# Shaping a nanobody against a phage glutaredoxin

The target was a glutaredoxin from Caudoviricetes, the tailed phages, possibly one domain of a longer protein.

Target sequence: MNFTVYSKDGCPYCTQVKRVLDLCNFKYQEYKLDEHFDRFAFYEEFGGNATFPQILLNNKKLGGCTDTVKYLKEHNLLDGSRRHTS

Starting nanobody (VHH, 125 residues): QVQLQESGGGLVQAGGSLRLSCTTSGFTSDRYVVSWFRQAPGEEREFVGAIRVSNGYTDYADSVKGRFTISRDNAKNTFYLQMNSLKTEDTAVYYCAAYRLVRGELPLEGRKEYWGQGTQVTVSS

Predicted structure:
Amino acid sequence: MNFTVYSKDGCPYCTQVKRVLDLCNFKYQEYKLDEHFDRFAFYEEFGGNATFPQILLNNKKLGGCTDTVKYLKEHNLLDGSRRHTS
Amino acid sequence: QVQLQESGGGLVQAGGSLRLSCTTSGFTSDRYVVSWFRQAPGEEREFVGAIRVSNGYTDYADSVKGRFTISRDNAKNTFYLQMNSLKTEDTAVYYCAAYRLVRGELPLEGRKEYWGQGTQVTVSS
Repeated sequence: MNFTVYSKDGCPYCTQVKRVLDLCNFKYQEYKLDEHFDRFAFYEEFGGNATFPQILLNNKKLGGCTDTVKYLKEHNLLDGSRRHTS
Repeated sequence: QVQLQESGGGLVQAGGSLRLSCTTSGFTSDRYVVSWFRQAPGEEREFVGAIRVSNGYTDYADSVKGRFTISRDNAKNTFYLQMNSLKTEDTAVYYCAAYRLVRGELPLEGRKEYWGQGTQVTVSS
């Protein structure tokens, strides 16, 4: 499982989703606005109304923080005490 | 072949202004983003700002907002970085860069980027 998080500084939902992934023992690659990508690339990829964060699992777009938590819950992935590296 | 060349760097006093130029060639459409980056010795390259060629919209790093402005000379495919209220912390080699805006290339590993050679800006106190 390869999670990717597109984030920015000063973003509470970005902090929240990273904490959820950490607690579930999922590793992720983080890319930050104005360090690794600009707003033009972000909106081209996710749409002009997109907000931060945006999370991918492998190549699947999960959406934002709430969408990611919902995905993890629906797939029984919130049990971090038993999580193995994928 | 996309090519970029910076010019206009030099020595300037703190509080002063300087304008950098980025002369471009080889753009095949208006779907490019032209960006400015800077790198001080021993530090990672830092994003400064960018302009979307198709519509002229700009985006800036927080550290330079309100002080730096990116613009374009429509007649000459030249992009400018106007730097005002310069600080010693702005001392760096400044690079212009470009990439073609394409869906599916957000992670930089899959994106072709074109870079200039850099121009030195030194801000003295």

Residues are numbered sequentially along each chain, with no antibody numbering scheme. Nothing here was measured: every structure and every outcome is a computed prediction.

The site centred on a helical stretch of the target, where hydrophobic F40 and A41 lay among charged R39, E44 and E45. Beside it were a loop carrying D34, H36, F37 and D38, and the strand residues Y6 and Y31. Each step changed the binder and was judged against the running best, at first the starting design.

## CDR3 and CDR2 along the target helix

The first step evaluated L101K in CDR3, and this binder was predicted to bind far more weakly than the running best. The leucine had rested against target F40, A41 and E44, whereas the lysine variant could not be placed reliably on the target. Although lysine might have paired with E44, a charge beside F40 and A41 probably cost more than any such pairing offered. Leucine stayed.

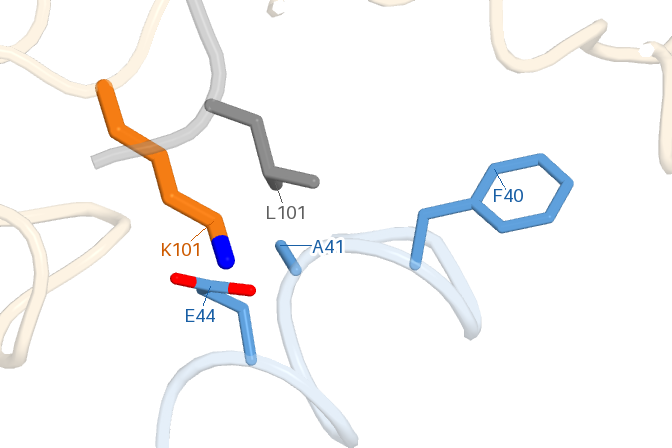
L101K overlaid on the earlier pose, with the old side chain gray, the new one orange, and target F40, A41 and E44 blue. Each close-up shows one of several predicted models, with close polar atoms joined by dashes; only those that persist from model to model count as bonds in the text.

The Y99D variant, also in CDR3, was modelled as a far weaker binder than the running best. The tyrosine had lain against target D38 and hydrogen-bonded to it, and with aspartate no dependable complex emerged. The substitution removed the ring and presumably brought a negative charge near another, so it was dropped.

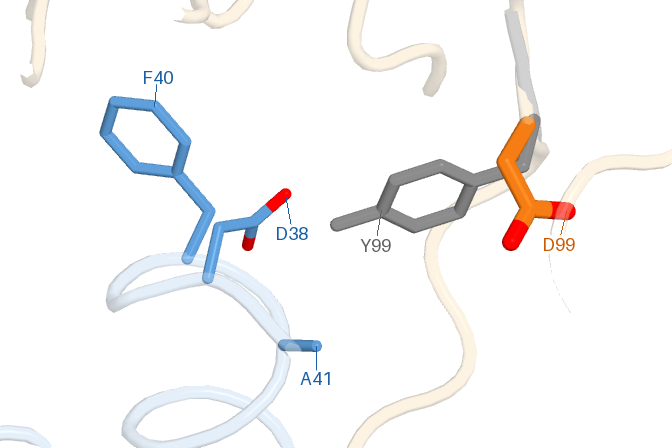
Y99D overlaid on the earlier pose, with target D38, F40 and A41.

Upon R52E in CDR2, the complex was predicted to form about as readily. Glutamate leaned on target F40 as arginine had, but sat near the like charge of target E44. Binder F47 lost its contact with target D34, and binder Y57 its contact with target F40, while binder D59 no longer sat close to the like-charged D34. These changes may have offset one another, and charge at position 52 seemed to matter little. Arginine was retained.

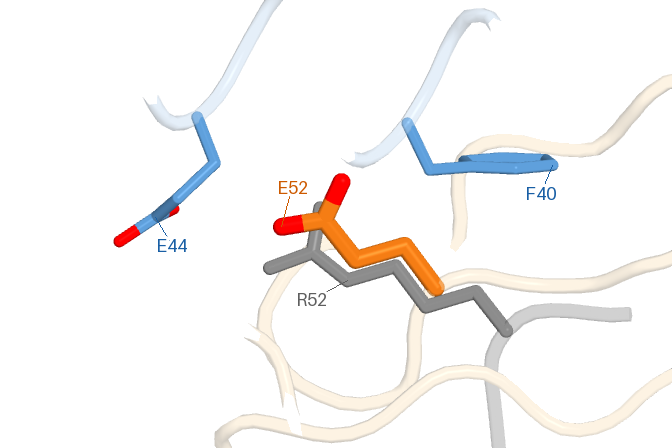
R52E beside target F40 and E44.

Y99V appeared to impair predicted binding severely and was discarded. The model found no trustworthy arrangement to replace the tyrosine's contacts with target D38. Since valine is uncharged, repulsion could not explain both results at this position. The likelier common cause was the loss of tyrosine's reach, ring and hydroxyl.

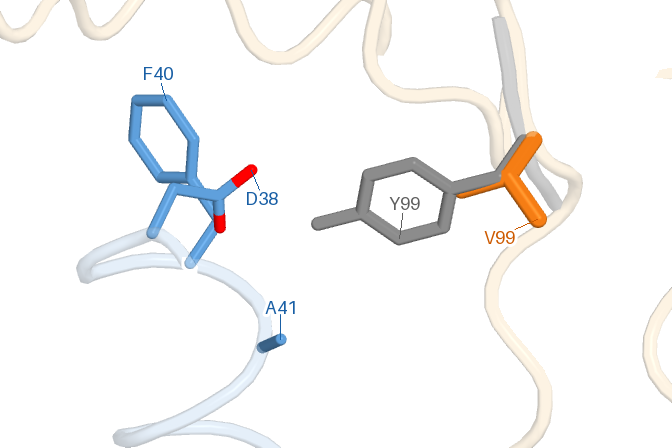
Y99V overlaid on the earlier pose, with target D38, F40 and A41.

## CDR3 between target H36 and E45

The next step evaluated E109P, and this binder was predicted to bind more strongly than the running best. Glutamate had hydrogen-bonded to target Y31, while proline only grazed target H36, so the direct contacts did not explain the gain. Proline restricts the backbone and may have favored a useful loop shape. In keeping with a rearrangement, binder L108, originally against target H36, now lay against target Y6, F37, A41 and E45. E109P was carried forward.

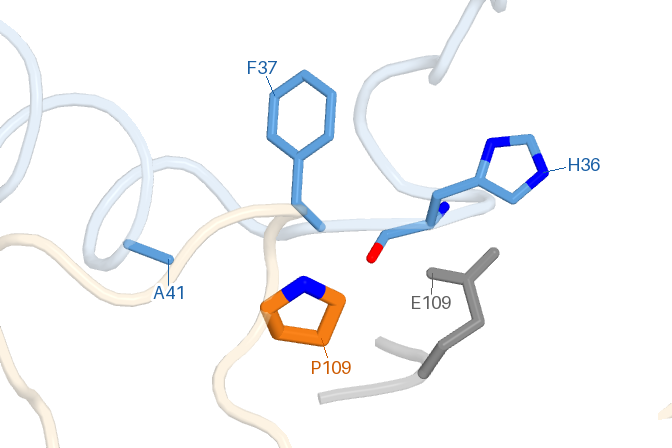
E109P near target H36, F37 and A41, with the old binder overlaid on the new pose.

The L108Y variant was about the same as the running best in computed binding. In place of leucine's contacts with target Y6, F37, A41 and E45, tyrosine rested on target H36. The larger ring apparently found an alternative surface of similar worth, and leucine was kept.

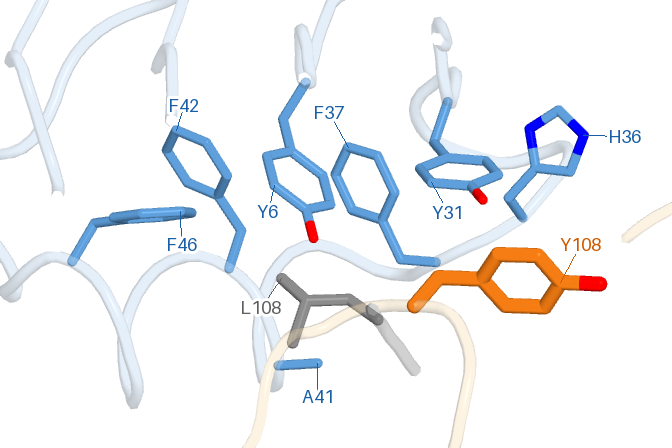
L108Y among target Y6, Y31, H36, F37, A41, F42 and F46.

Upon G104H, the modelled complex formed far less readily. The backbone hydrogen bond to target E45 survived, and binder E105 added another. Binder F47 gained contact with target D38, and binder P109 replaced P107 against target Y31. These contacts gave no clear reason for so large a loss. Glycine permits backbone angles that other residues resist, and the loop may have needed that freedom. It remained in place.

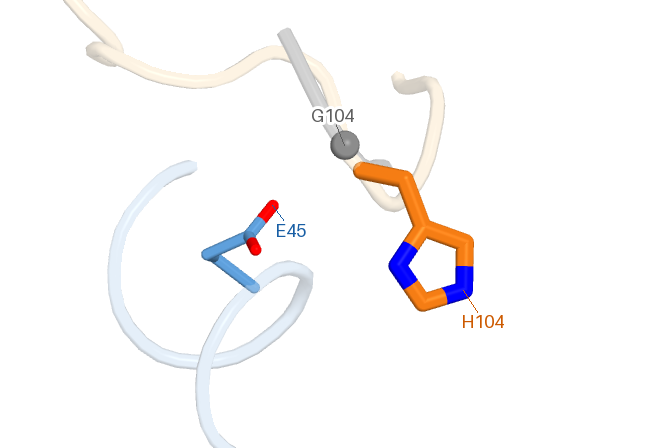
G104H beside target E45.

R103F appeared to impair computed binding greatly and was set aside. Arginine had lain along target E44 and E45, but the phenylalanine variant had no well-defined position on the target. A flexible, positive side chain plausibly suited this acidic patch better than a nonpolar ring.

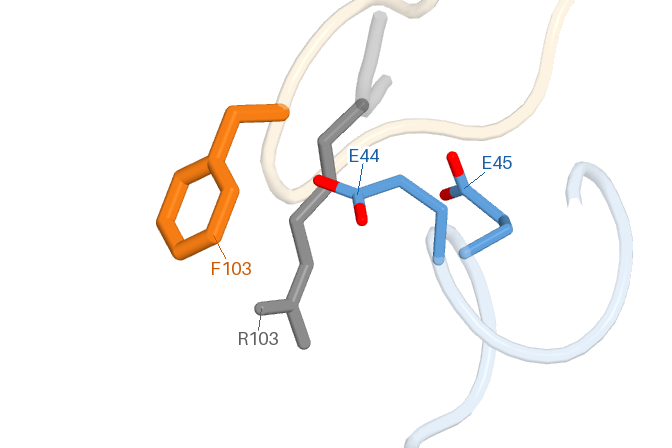
R103F overlaid on the earlier pose, with target E44 and E45.

When L101V was evaluated, the binder was predicted to bind far more weakly than the running best. Leucine at this stage touched target A41 and E44, and valine left the binding mode uncertain. Valine is hydrophobic too, but it is shorter and branches nearer the backbone. Together with L101K, this suggested that the position needed leucine's shape as well as its nonpolar character, and leucine again stayed.

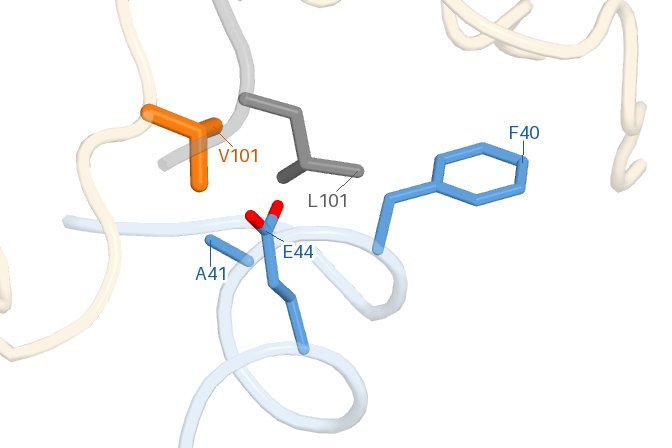
L101V with target F40, A41 and E44.

## CDR3 at the rim of the interface

The E113Y variant was a stronger predicted binder and became the running best. Glutamate had made no lasting target contact, and tyrosine just brushed target D38. Elsewhere, binder R103 gained a hydrogen bond to the backbone of target E45, binder L108 reached target F42, and binder P109 met target Y31, although binder L101 lost target A41. Removing a negative charge near D38 may have helped, as may a ring that supported the loop.

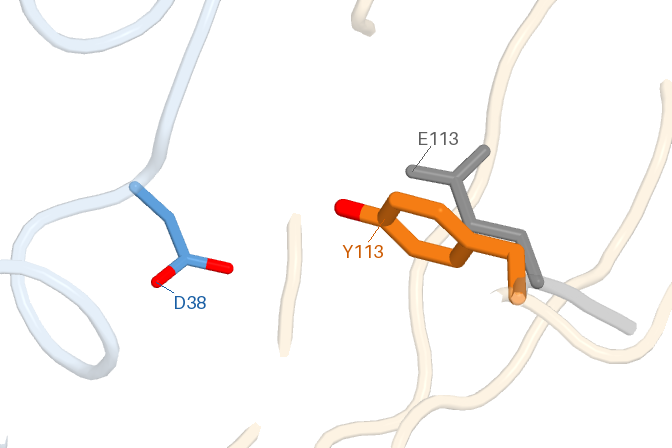
E113Y beside target D38.

Upon E105Y, the complex was expected to form less readily. Both side chains made only glancing contact with target E45, but the variant lost the hydrogen bonds from binder Y99 and R103 to the target backbone at A41 and E45, respectively. The same exchange that helped at position 113 thus seemed to disturb its neighbours here, and glutamate was retained.

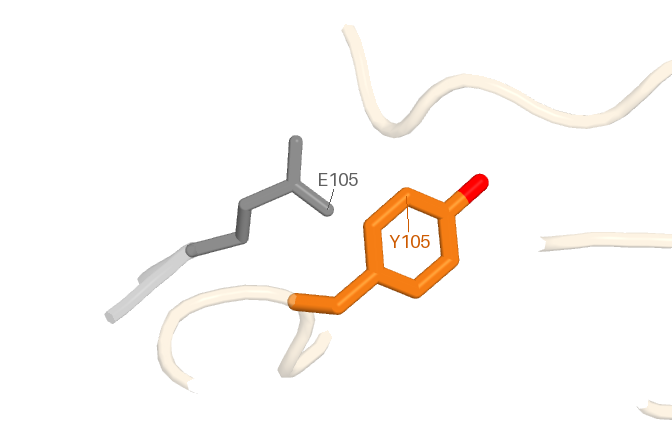
E105Y, with no target residue near enough to be drawn.

G110E appeared to improve predicted binding and was carried forward. Neither residue held a steady contact with the target. However, binder L101 regained target A41, and binder L106 settled against target Y6 and F37. Binder L108 gave up its packing and backbone hydrogen bond with target Y6, and binder R103 its bond to the backbone of target E45. The benefit was probably indirect, with a less flexible backbone changing how the loop presented its leucines.

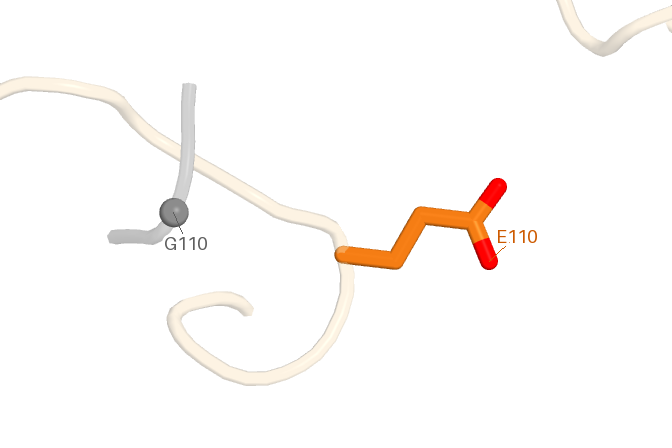
G110E, with the old binder overlaid on the new pose and no target residue near enough to be drawn.

## The surface facing target D38 and F40

Y57L in CDR2 was evaluated next, and this binder was computed to bind about as strongly as the running best. Leucine covered target F40 as tyrosine had, suggesting that this contact called for nonpolar surface more than for a ring or hydroxyl. Tyrosine stayed.

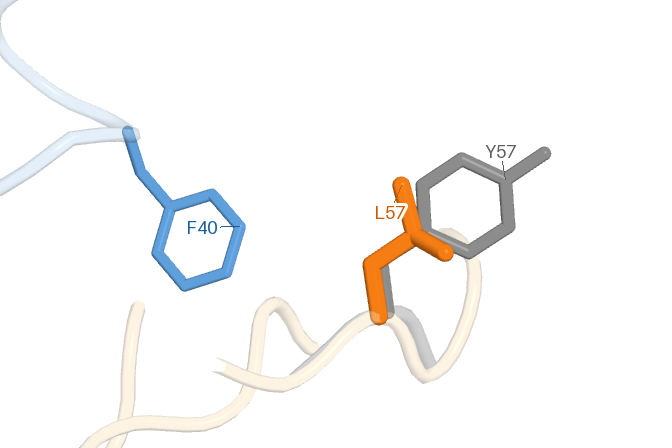
Y57L beside target F40.

The S35G variant, in CDR1, was a weaker predicted binder than the running best. Serine had lightly touched target D38, and glycine made no persistent contact. Either that small loss or a looser backbone could have been responsible. Serine was kept.

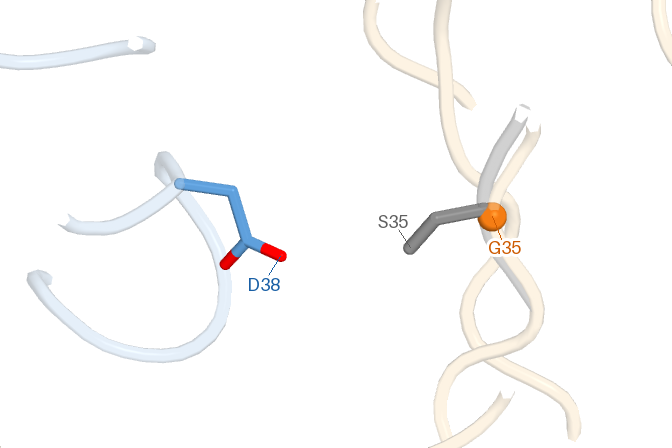
S35G near target D38.

Upon Y113N in CDR3, the modelled complex formed far less readily. The faint contact with target D38 vanished, and binder L106 came away from target Y6, F37 and A41, although binder P109 gained target Y31 and H36. Asparagine is neutral too, so charge removal alone seemed unlikely to explain tyrosine's advantage over glutamate. The ring, which was retained, may have braced CDR3.

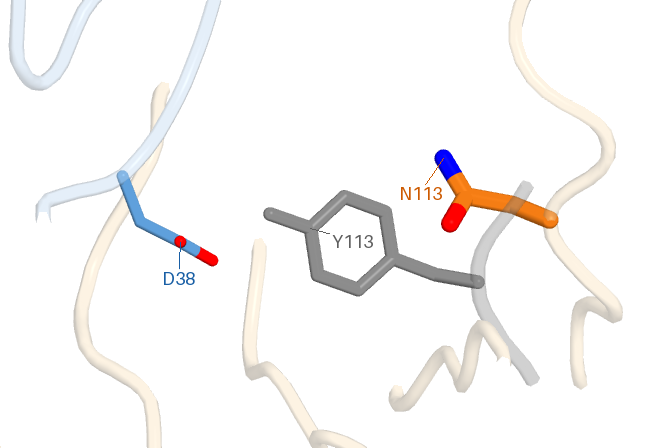
Y113N near target D38.

V33M in CDR1 appeared to impair predicted binding sharply and was not adopted. Valine had sat against target F40, and the methionine variant yielded no convincing complex. With several binder side chains already surrounding F40, there was probably little room for a longer one.

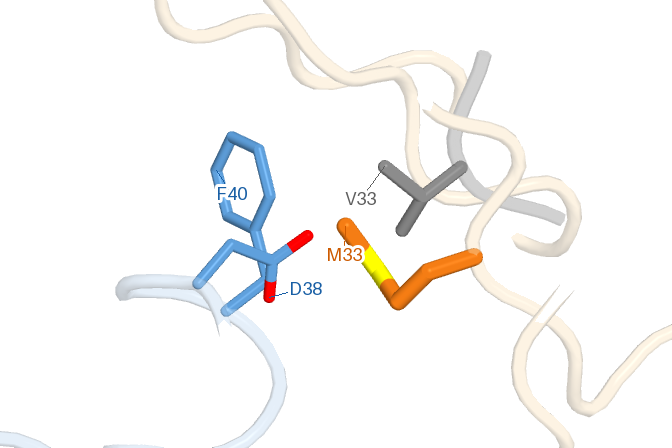
V33M with target D38 and F40.

## The interface as a whole

The overall best design was E109P+G110E+E113Y, predicted to bind far better than the start, with a confidently modelled interface.

Final sequence: QVQLQESGGGLVQAGGSLRLSCTTSGFTSDRYVVSWFRQAPGEEREFVGAIRVSNGYTDYADSVKGRFTISRDNAKNTFYLQMNSLKTEDTAVYYCAAYRLVRGELPLPERKYYWGQGTQVTVSS

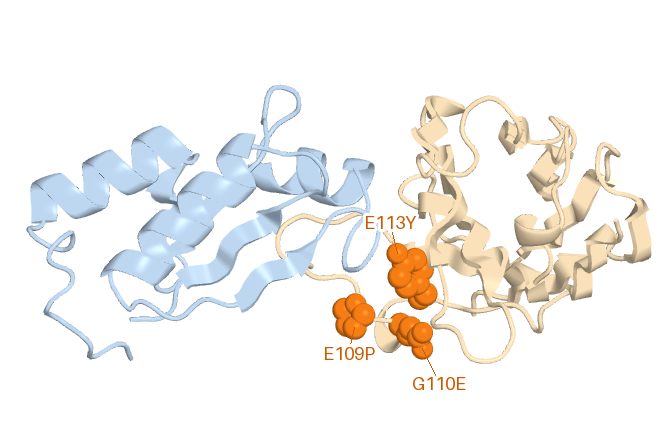
The whole final complex, with the target pale blue, the binder pale orange and the side chains of E109P+G110E+E113Y as orange spheres.

The predictions favored a binder that enclosed target F40 with compact V33 and A50, a full-length leucine at 101, and the more tolerant positions 52 and 57. They favored tyrosine at 99 against target D38, and arginine at 103 and glycine at 104 along target E45. Binder L106 and L108 covered target F37 and A41, with L106 also reaching target Y6. Salt bridges joined binder R31 and R52 to target E44, and binder D59 to target R39, though R31 and D59 were never varied.

At the rim, the predictions favored proline at 109, glutamate at 110 and tyrosine at 113, which probably acted by shaping CDR3, along with the original S35 and E105. They argued against charging or shortening position 101, shrinking 99 or 113, enlarging 33 or 104, and placing aromatic rings at 103 or 105 beside the target's glutamates.